The target is the oligogalacturonate-specific porin KdgM.

Target sequence: MQPGFNIESNDSRSIYKPNLRVQYSFDNGFYVAARYRYDYTRYPSNANKDDDKVNRGDAWAGYVFGDWRTELNYVYARSTEGNARNNNKPYSQEYNVKVAYKIDKNWAPYGEVGNVGVNDRDDRQTRFRVGVAYSF

Starting minibinder sequence: ERLSLEMILYLDDQGRVVRHEVFVFLRGSSERARRRYRKAMGLADELQAFPSSSMFNHLRAFGDAVKRLAQ

The two are predicted to dock like this:
Amino acid sequence: MQPGFNIESNDSRSIYKPNLRVQYSFDNGFYVAARYRYDYTRYPSNANKDDDKVNRGDAWAGYVFGDWRTELNYVYARSTEGNARNNNKPYSQEYNVKVAYKIDKNWAPYGEVGNVGVNDRDDRQTRFRVGVAYSF
Amino acid sequence: ERLSLEMILYLDDQGRVVRHEVFVFLRGSSERARRRYRKAMGLADELQAFPSSSMFNHLRAFGDAVKRLAQ
């Protein structure tokens, strides 16, 4: 069981993200995991916006083989305030596939392709993520 | 604990990039680790996120943070 707390901030808002993740790993390299996260968005007082609160659930199924990791992910997120998210609904869903490669103990580049919603219409769109993680 | 640099691309139904984002984010579970990363990134102790400036600024901030963390 892994409690966590993430935060994002810029000039326009701050997002506070307490979360709790559990993972079960099988001996053959497969694993499953789930996470609950609460996203609390605070806006500056001069923005004339109410704070936004989102309940988010993640589910993962993944496979580790050597230095490679492939991971499937499903996301469900719902605004507690009823604010529109995707498809003009108070919730959103994502379906993602991620591949990561562990170059060494510190560095792991990764890529992800996802099917995600569109905010203001009843459509889906493709999202790519490309990044590198530094572990220490 | 991990510090990540990430680029996100959103595509329309014709495969065109309609939006992109770049950010640096931190995954860690302890308050001391979060304070250390915030100081390495030059942020205040109030748990503010990393700057949302251009790609090059995010890359420079990520590189500087990694160097400080590796010391």

All structures and binding outcomes described here are computed predictions, not measurements.

Trial 1 makes Y37F/F50G in the starting binder. Y37, in helix 1, has no stable target contact, and loop residue F50 only grazes target S9. The pair is predicted to keep affinity about unchanged. F37 rests against target I7 and G50 has no steady partner, an exchange of little apparent value. The starting sequence remains the working design.

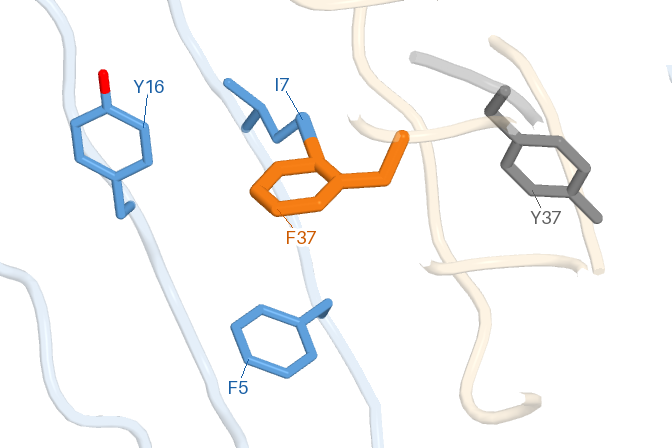
Y37F near target F5, I7 and Y16, with the old binder laid onto the new pose, the old side chain gray, the new one orange and target residues blue. Throughout, dashed lines are the polar contacts of just the one model drawn; the discussion ignores those that don't recur across predictions.

Trial 2 tests F25L in binder strand 2, where F25 lightly touches target Y110. Computed binding is essentially unaltered, and the mutation is not kept. Binder L25 and F23 meet target E8, while V24 and L26 form backbone hydrogen bonds with target S9 and I7. These added contacts bring no evident benefit.

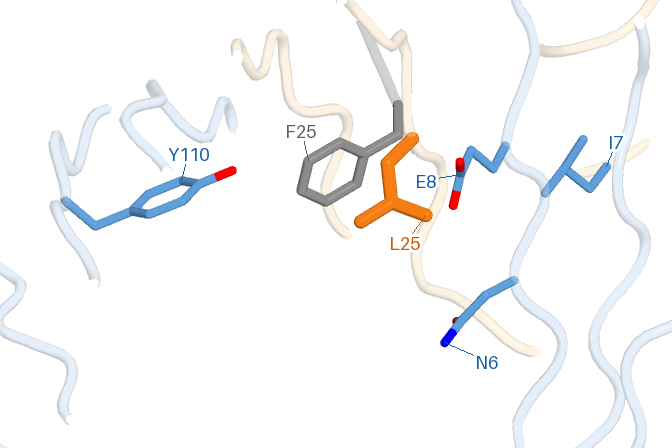
F25L with target N6, I7, E8 and Y110.

Trial 3 combines L3I/S4D/A49T. In binder strand 1, L3 pairs its backbone with target Y134, and S4 skims target Y110, V132 and A133; in helix 1, A49 contacts target E8. The set is a neutral change for predicted binding and is left behind. I3 adds packing against target Y134, and T49 meets target N10. D4 contacts target A133 and hydrogen-bonds to Y110, a gain perhaps offset by the cost of partly burying a charge.

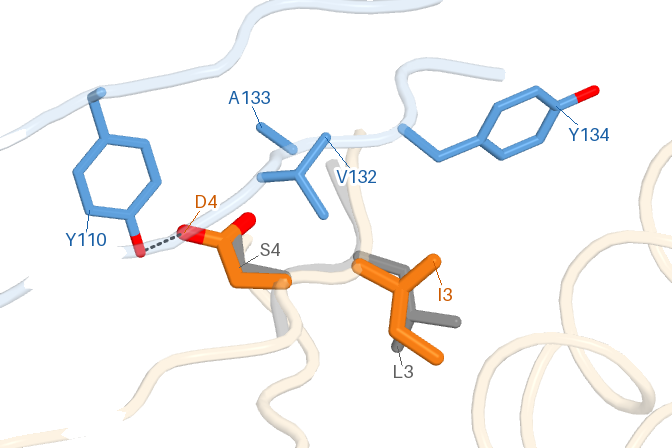
L3I/S4D with target Y110, V132, A133 and Y134.

Trial 4, R27E, reverses a strand 2 charge that lies near the similarly positive target R35. The modelled interface binds much as before, so R27 stays. E27 contacts target N6, and further contacts form with target I7 and E8. Repulsion at this position does not appear to be limiting.

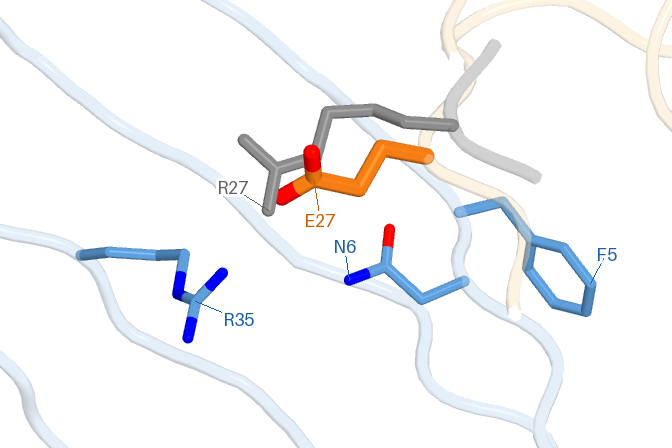
R27E with target F5, N6 and R35.

Trial 5 makes S4I, replacing the strand 1 serine that scarcely reaches target Y110, V132 and A133. According to the structural model, the mutation increases binding, and it enters the working design. I4 packs against target Y110 and A133. A branched, strand-favoring hydrophobe probably suits this aromatic and methyl surface better than serine or aspartate does.

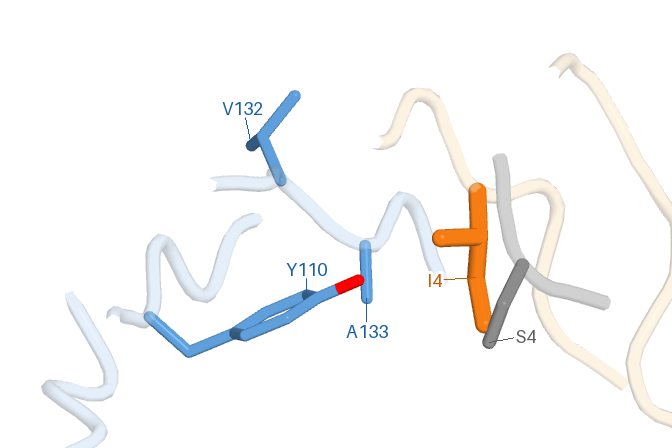
S4I with target Y110, V132 and A133.

Trial 6 introduces L5F/L11F/F62Q. Binder L5 and L11 pair with the backbone of target V132 and T126, while F62, in helix 2, lies against target W107 and V132. The set sharply lowers predicted affinity and is discarded. No reliable bound arrangement emerges, so new contacts cannot be assigned. Crowding along the strand and loss of aromatic packing from the helix are both possible causes.

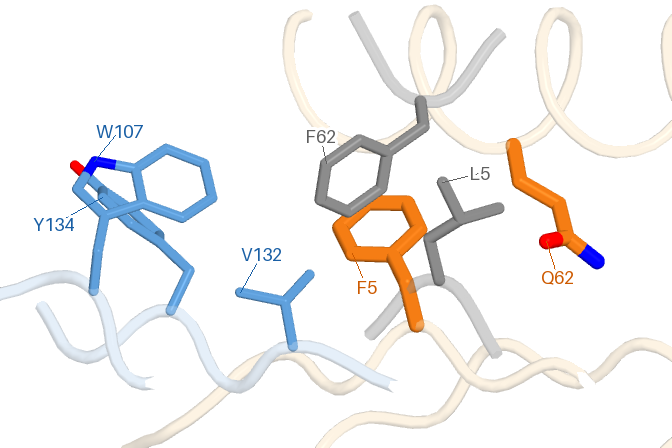
L5F/F62Q with target W107, V132 and Y134.

Trial 7 tests V66L in helix 2, where the valine touches target W107 and Y134. Computed binding is weaker, and V66 is retained. L66 reaches the same aromatic residues, but binder F62 loses contact with target V132. Leucine's different shape may disturb the seating of the helix.

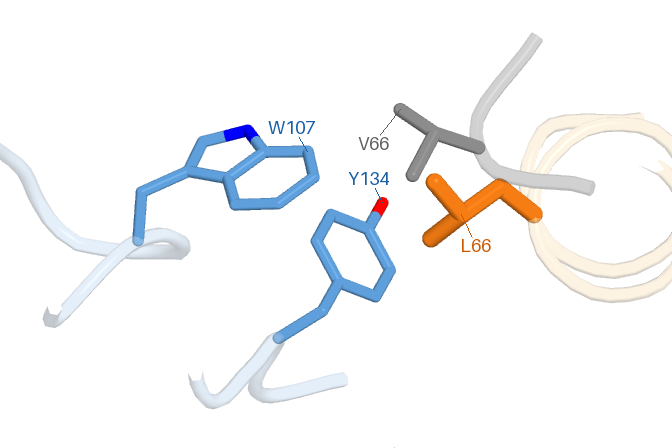
V66L with target W107 and Y134.

Trial 8 makes I8L/A70M. In strand 1, I8 lies against target R127 and R129; in helix 2, A70 just brushes target Y134. The pair is predicted to be neutral for binding and is not adopted. L8 keeps the same partners, and binder M70 and L69 pack against target Y134. Exchanging one hydrophobe for another probably changes little beside the arginines, and the extra helix contacts yield no net gain.

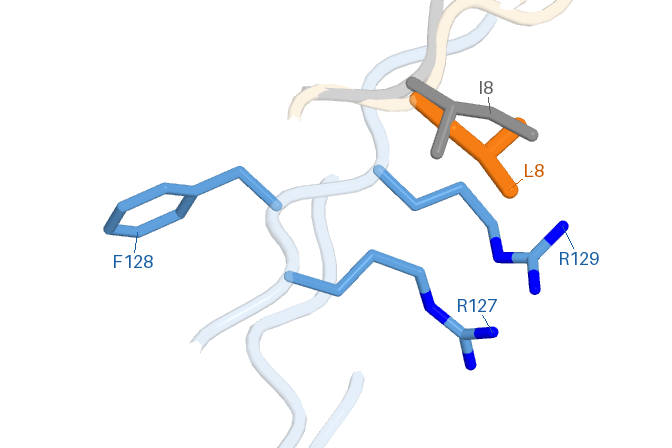
I8L with target R127, F128 and R129.

Trial 9 applies E6G/L9N to strand 1. E6 hydrogen-bonds to target Y110 and forms a salt bridge with target R129, while L9 pairs with the backbone of target F128. For this variant, the modelled interface binds far worse, and both mutations are dropped. G6 loses both polar interactions, whereas N9 keeps the pairing and adds contact with F128. Loss of the glutamate is the likelier cause, although glycine and asparagine could both destabilize the strand.

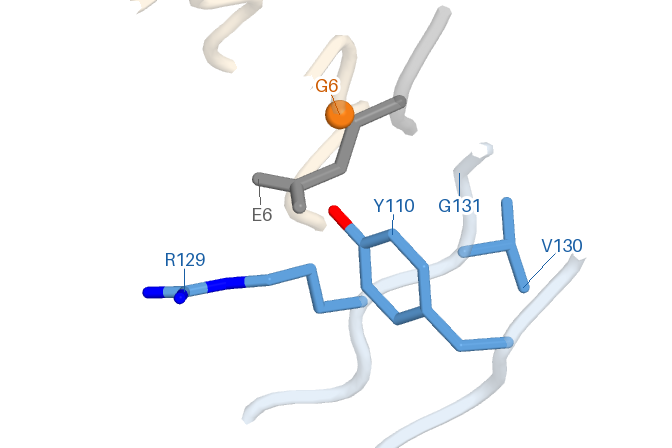
E6G with target Y110, R129, V130 and G131.

Trial 10 tests Y10E/V66F. Binder Y10 rests on target Q125 and R127, and V66 on target W107 and Y134. According to the model, binding is largely unaffected, so the working design stands. The binder takes a different pose, with E10 against target R127 and R129 and F66 also reaching target F136. This rearrangement may accommodate the bulk at position 66, but it obscures each mutation's effect.

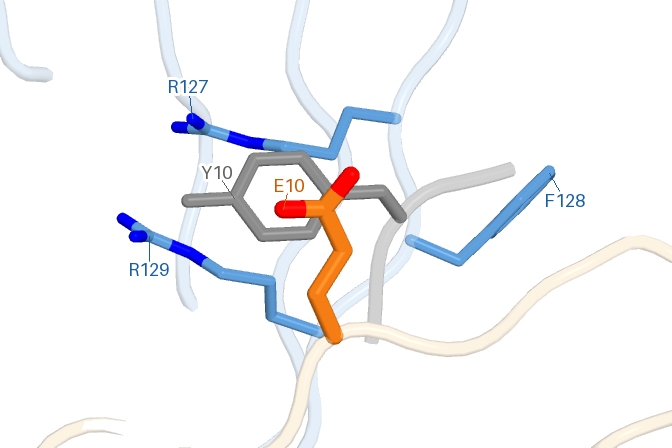
Y10E with target R127, F128 and R129, the old binder laid onto the new pose.

Trial 11 combines I4F/L9Y/L26A. I4 contacts target Y110 and A133, L9 pairs with target F128, and L26, in strand 2, touches target F136. Predicted affinity stays about level, and the set is not kept. F4 covers the same patch, Y9 adds packing against target F128, and A26 has no stable contact. Position 4 seems to tolerate a larger hydrophobe, though gains and losses may cancel.

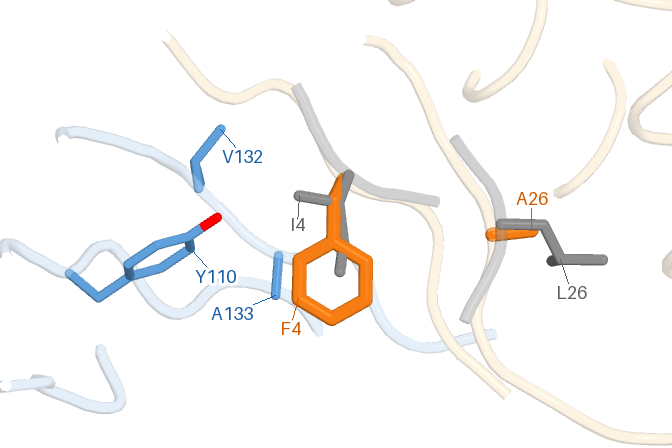
I4F/L26A with target Y110, V132 and A133, the old binder laid onto the new pose.

Trial 12 makes I8D/F50V/F56R. I8 lies against target R127 and R129, while loop residue F50 and helix 2 residue F56 have no steady partners. Computed binding is tighter, and all three mutations join the working design. D8 stays against target R127 and forms a salt bridge with R129; V50 and R56 make no stable target contact. Charge complementarity is the likeliest explanation, although I8D is not tested alone.

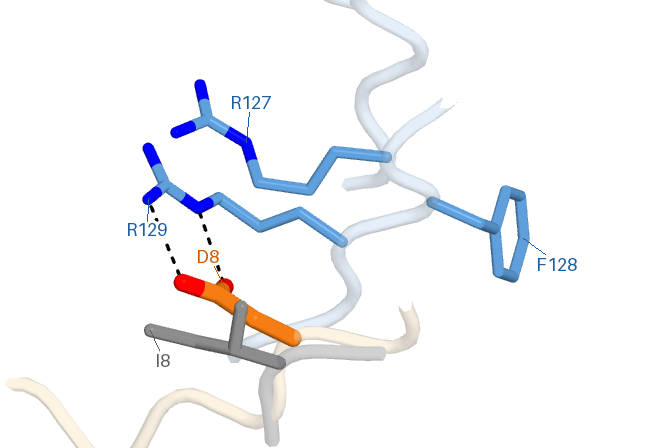
I8D with target R127, F128 and R129.

Trial 13 introduces R2H/K67R. In strand 1, R2 touches target A133, Y134 and S135 and sits near the positive target R69; K67, in helix 2, has no stable contact. The pair is an improvement for predicted binding and is carried forward. H2 contacts target S135, and R67 remains unengaged. The pose shifts: binder M55 and L59 gain target F128 and R36 gains target Y134, while F62 leaves target W107 and V132 and L26 leaves target F136. Relief of charge repulsion and the repacking may both contribute.

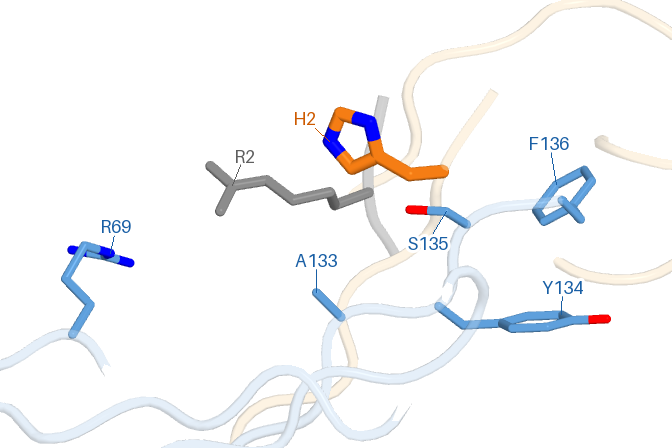
R2H with target R69, A133, Y134, S135 and F136.

Trial 14 tests L11K/R32E/L59Q. L11 pairs with and rests on target T126, R32 in helix 1 contacts target F136, and L59 in helix 2 covers target F128 and V130. The variant's interface is predicted to bind worse, and it is set aside. In a shifted pose, K11 keeps its backbone bond and meets target F128, but E32 and Q59 lose their contacts. The polar glutamine and negative glutamate plausibly suit these nonpolar partners poorly, though no single mutation can be blamed.

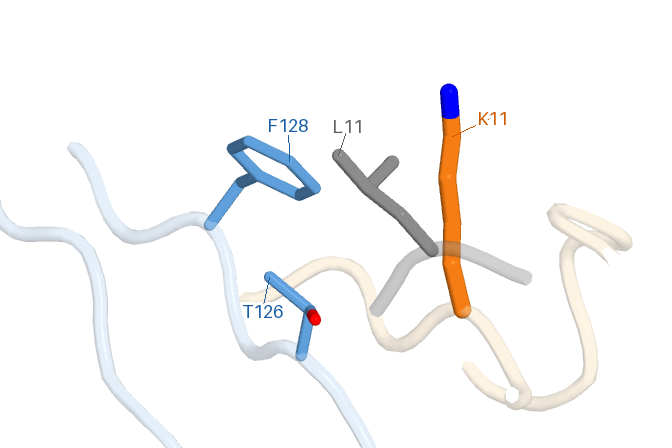
L11K with target T126 and F128.

Trial 15 makes E1G/H2R. E1 pairs with and packs against target F136, and H2 touches target S135. According to the model, binding decreases, so neither mutation is kept. G1 retains only the backbone bond, R2 again approaches target R69, and binder R36, M55 and L59 lose the contacts gained in trial 13. This fits an unfavorable positive charge at position 2, but the glycine may also matter.

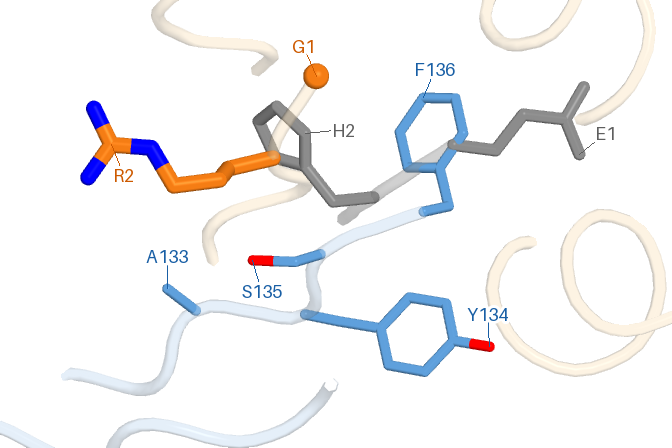
E1G/H2R with target A133, Y134, S135 and F136.

Trial 16 tests E1G/D8T, changing the glutamate against target F136 and the aspartate bridged to target R129. The pair lowers predicted affinity and is rejected. G1 again loses its packing, and T8 touches target R127 and R129 but offers a hydrogen bond in place of the salt bridge. Either loss could account for the result.

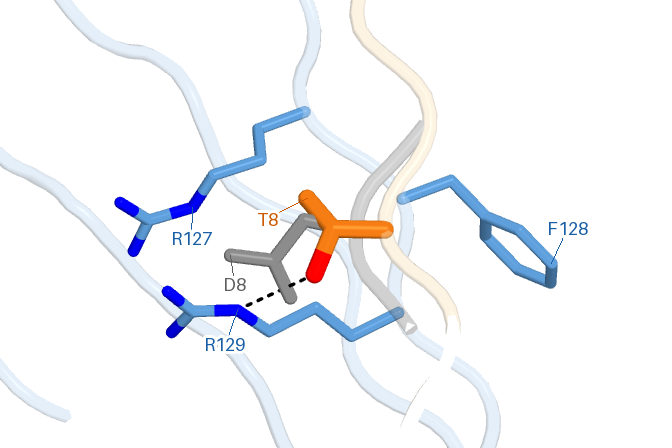
D8T with target R127, F128 and R129.

Trial 17 introduces R32Q/F62Y. R32 lies against target F136, and F62 now rests on target V130 and G131. Computed binding is about unaltered, and the working design stays. Both replacements preserve those contacts, which probably explains the tolerance. A new hydrogen bond from Y62 to the backbone of target V132 adds no clear advantage.

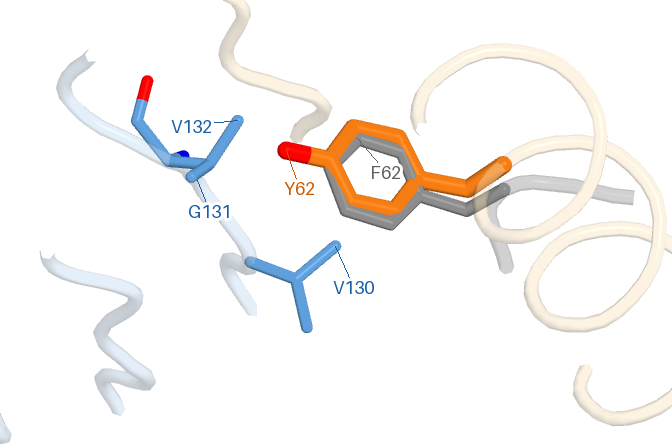
F62Y with target V130, G131 and V132.

Trial 18 makes E1M, where the glutamate pairs with and packs against target F136. The mutation is a neutral change for modelled binding and is not adopted. M1 keeps both interactions, suggesting that a side chain able to pack matters more here than its charge.

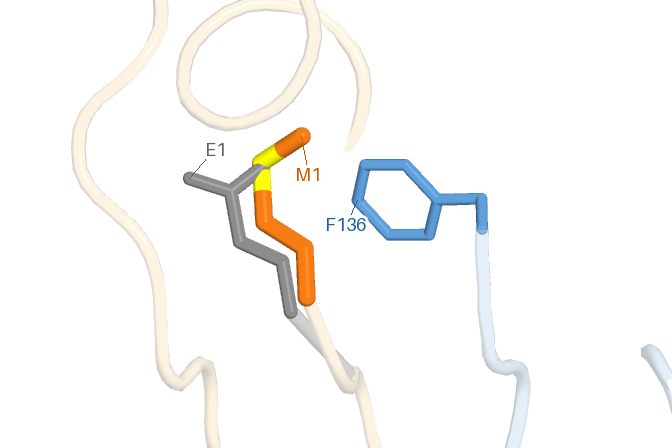
E1M with target F136.

The best design overall is the working design from trial 13, carrying R2H/S4I/I8D/F50V/F56R/K67R. It is predicted to bind far better than the start, and its interface is modelled with confidence.

Final sequence: EHLILEMDLYLDDQGRVVRHEVFVFLRGSSERARRRYRKAMGLADELQAVPSSSMRNHLRAFGDAVRRLAQ

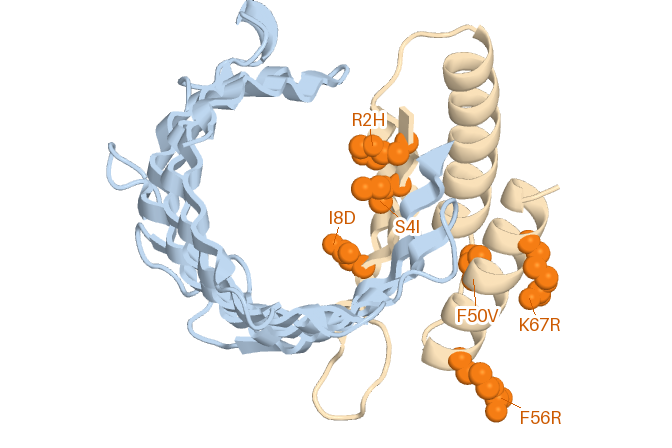
The whole final complex, with the target pale blue, the binder pale orange and side chains that differ from the start as orange spheres.

The predictions favor a binder that extends the target's sheet, with binder positions 1, 3, 5, 7, 9 and 11 pairing with the backbone from target F136 to T126. Along this strand, the clearest preference is a hydrophobe such as isoleucine at position 4, against target Y110 and A133. Combined mutations also support acidic residues at positions 6 and 8 beside target R129, a side chain at position 1 that can pack on target F136, and histidine over arginine at position 2, near target R69.

The helices complete the modelled interface. Binder R32, A33 and R36 cover target F136, with R36 also reaching Y134, while nonpolar side chains at positions 55, 59, 62, 66, 69 and 70 cover target F128, V130, V132 and W107. The predictions disfavor leucine at position 66, as well as variants that put glycine in the pairing strand or glutamine at position 59 or 62, although those mutations appear only in combinations. Added contacts with the target's N-terminal segment bring no predicted gain.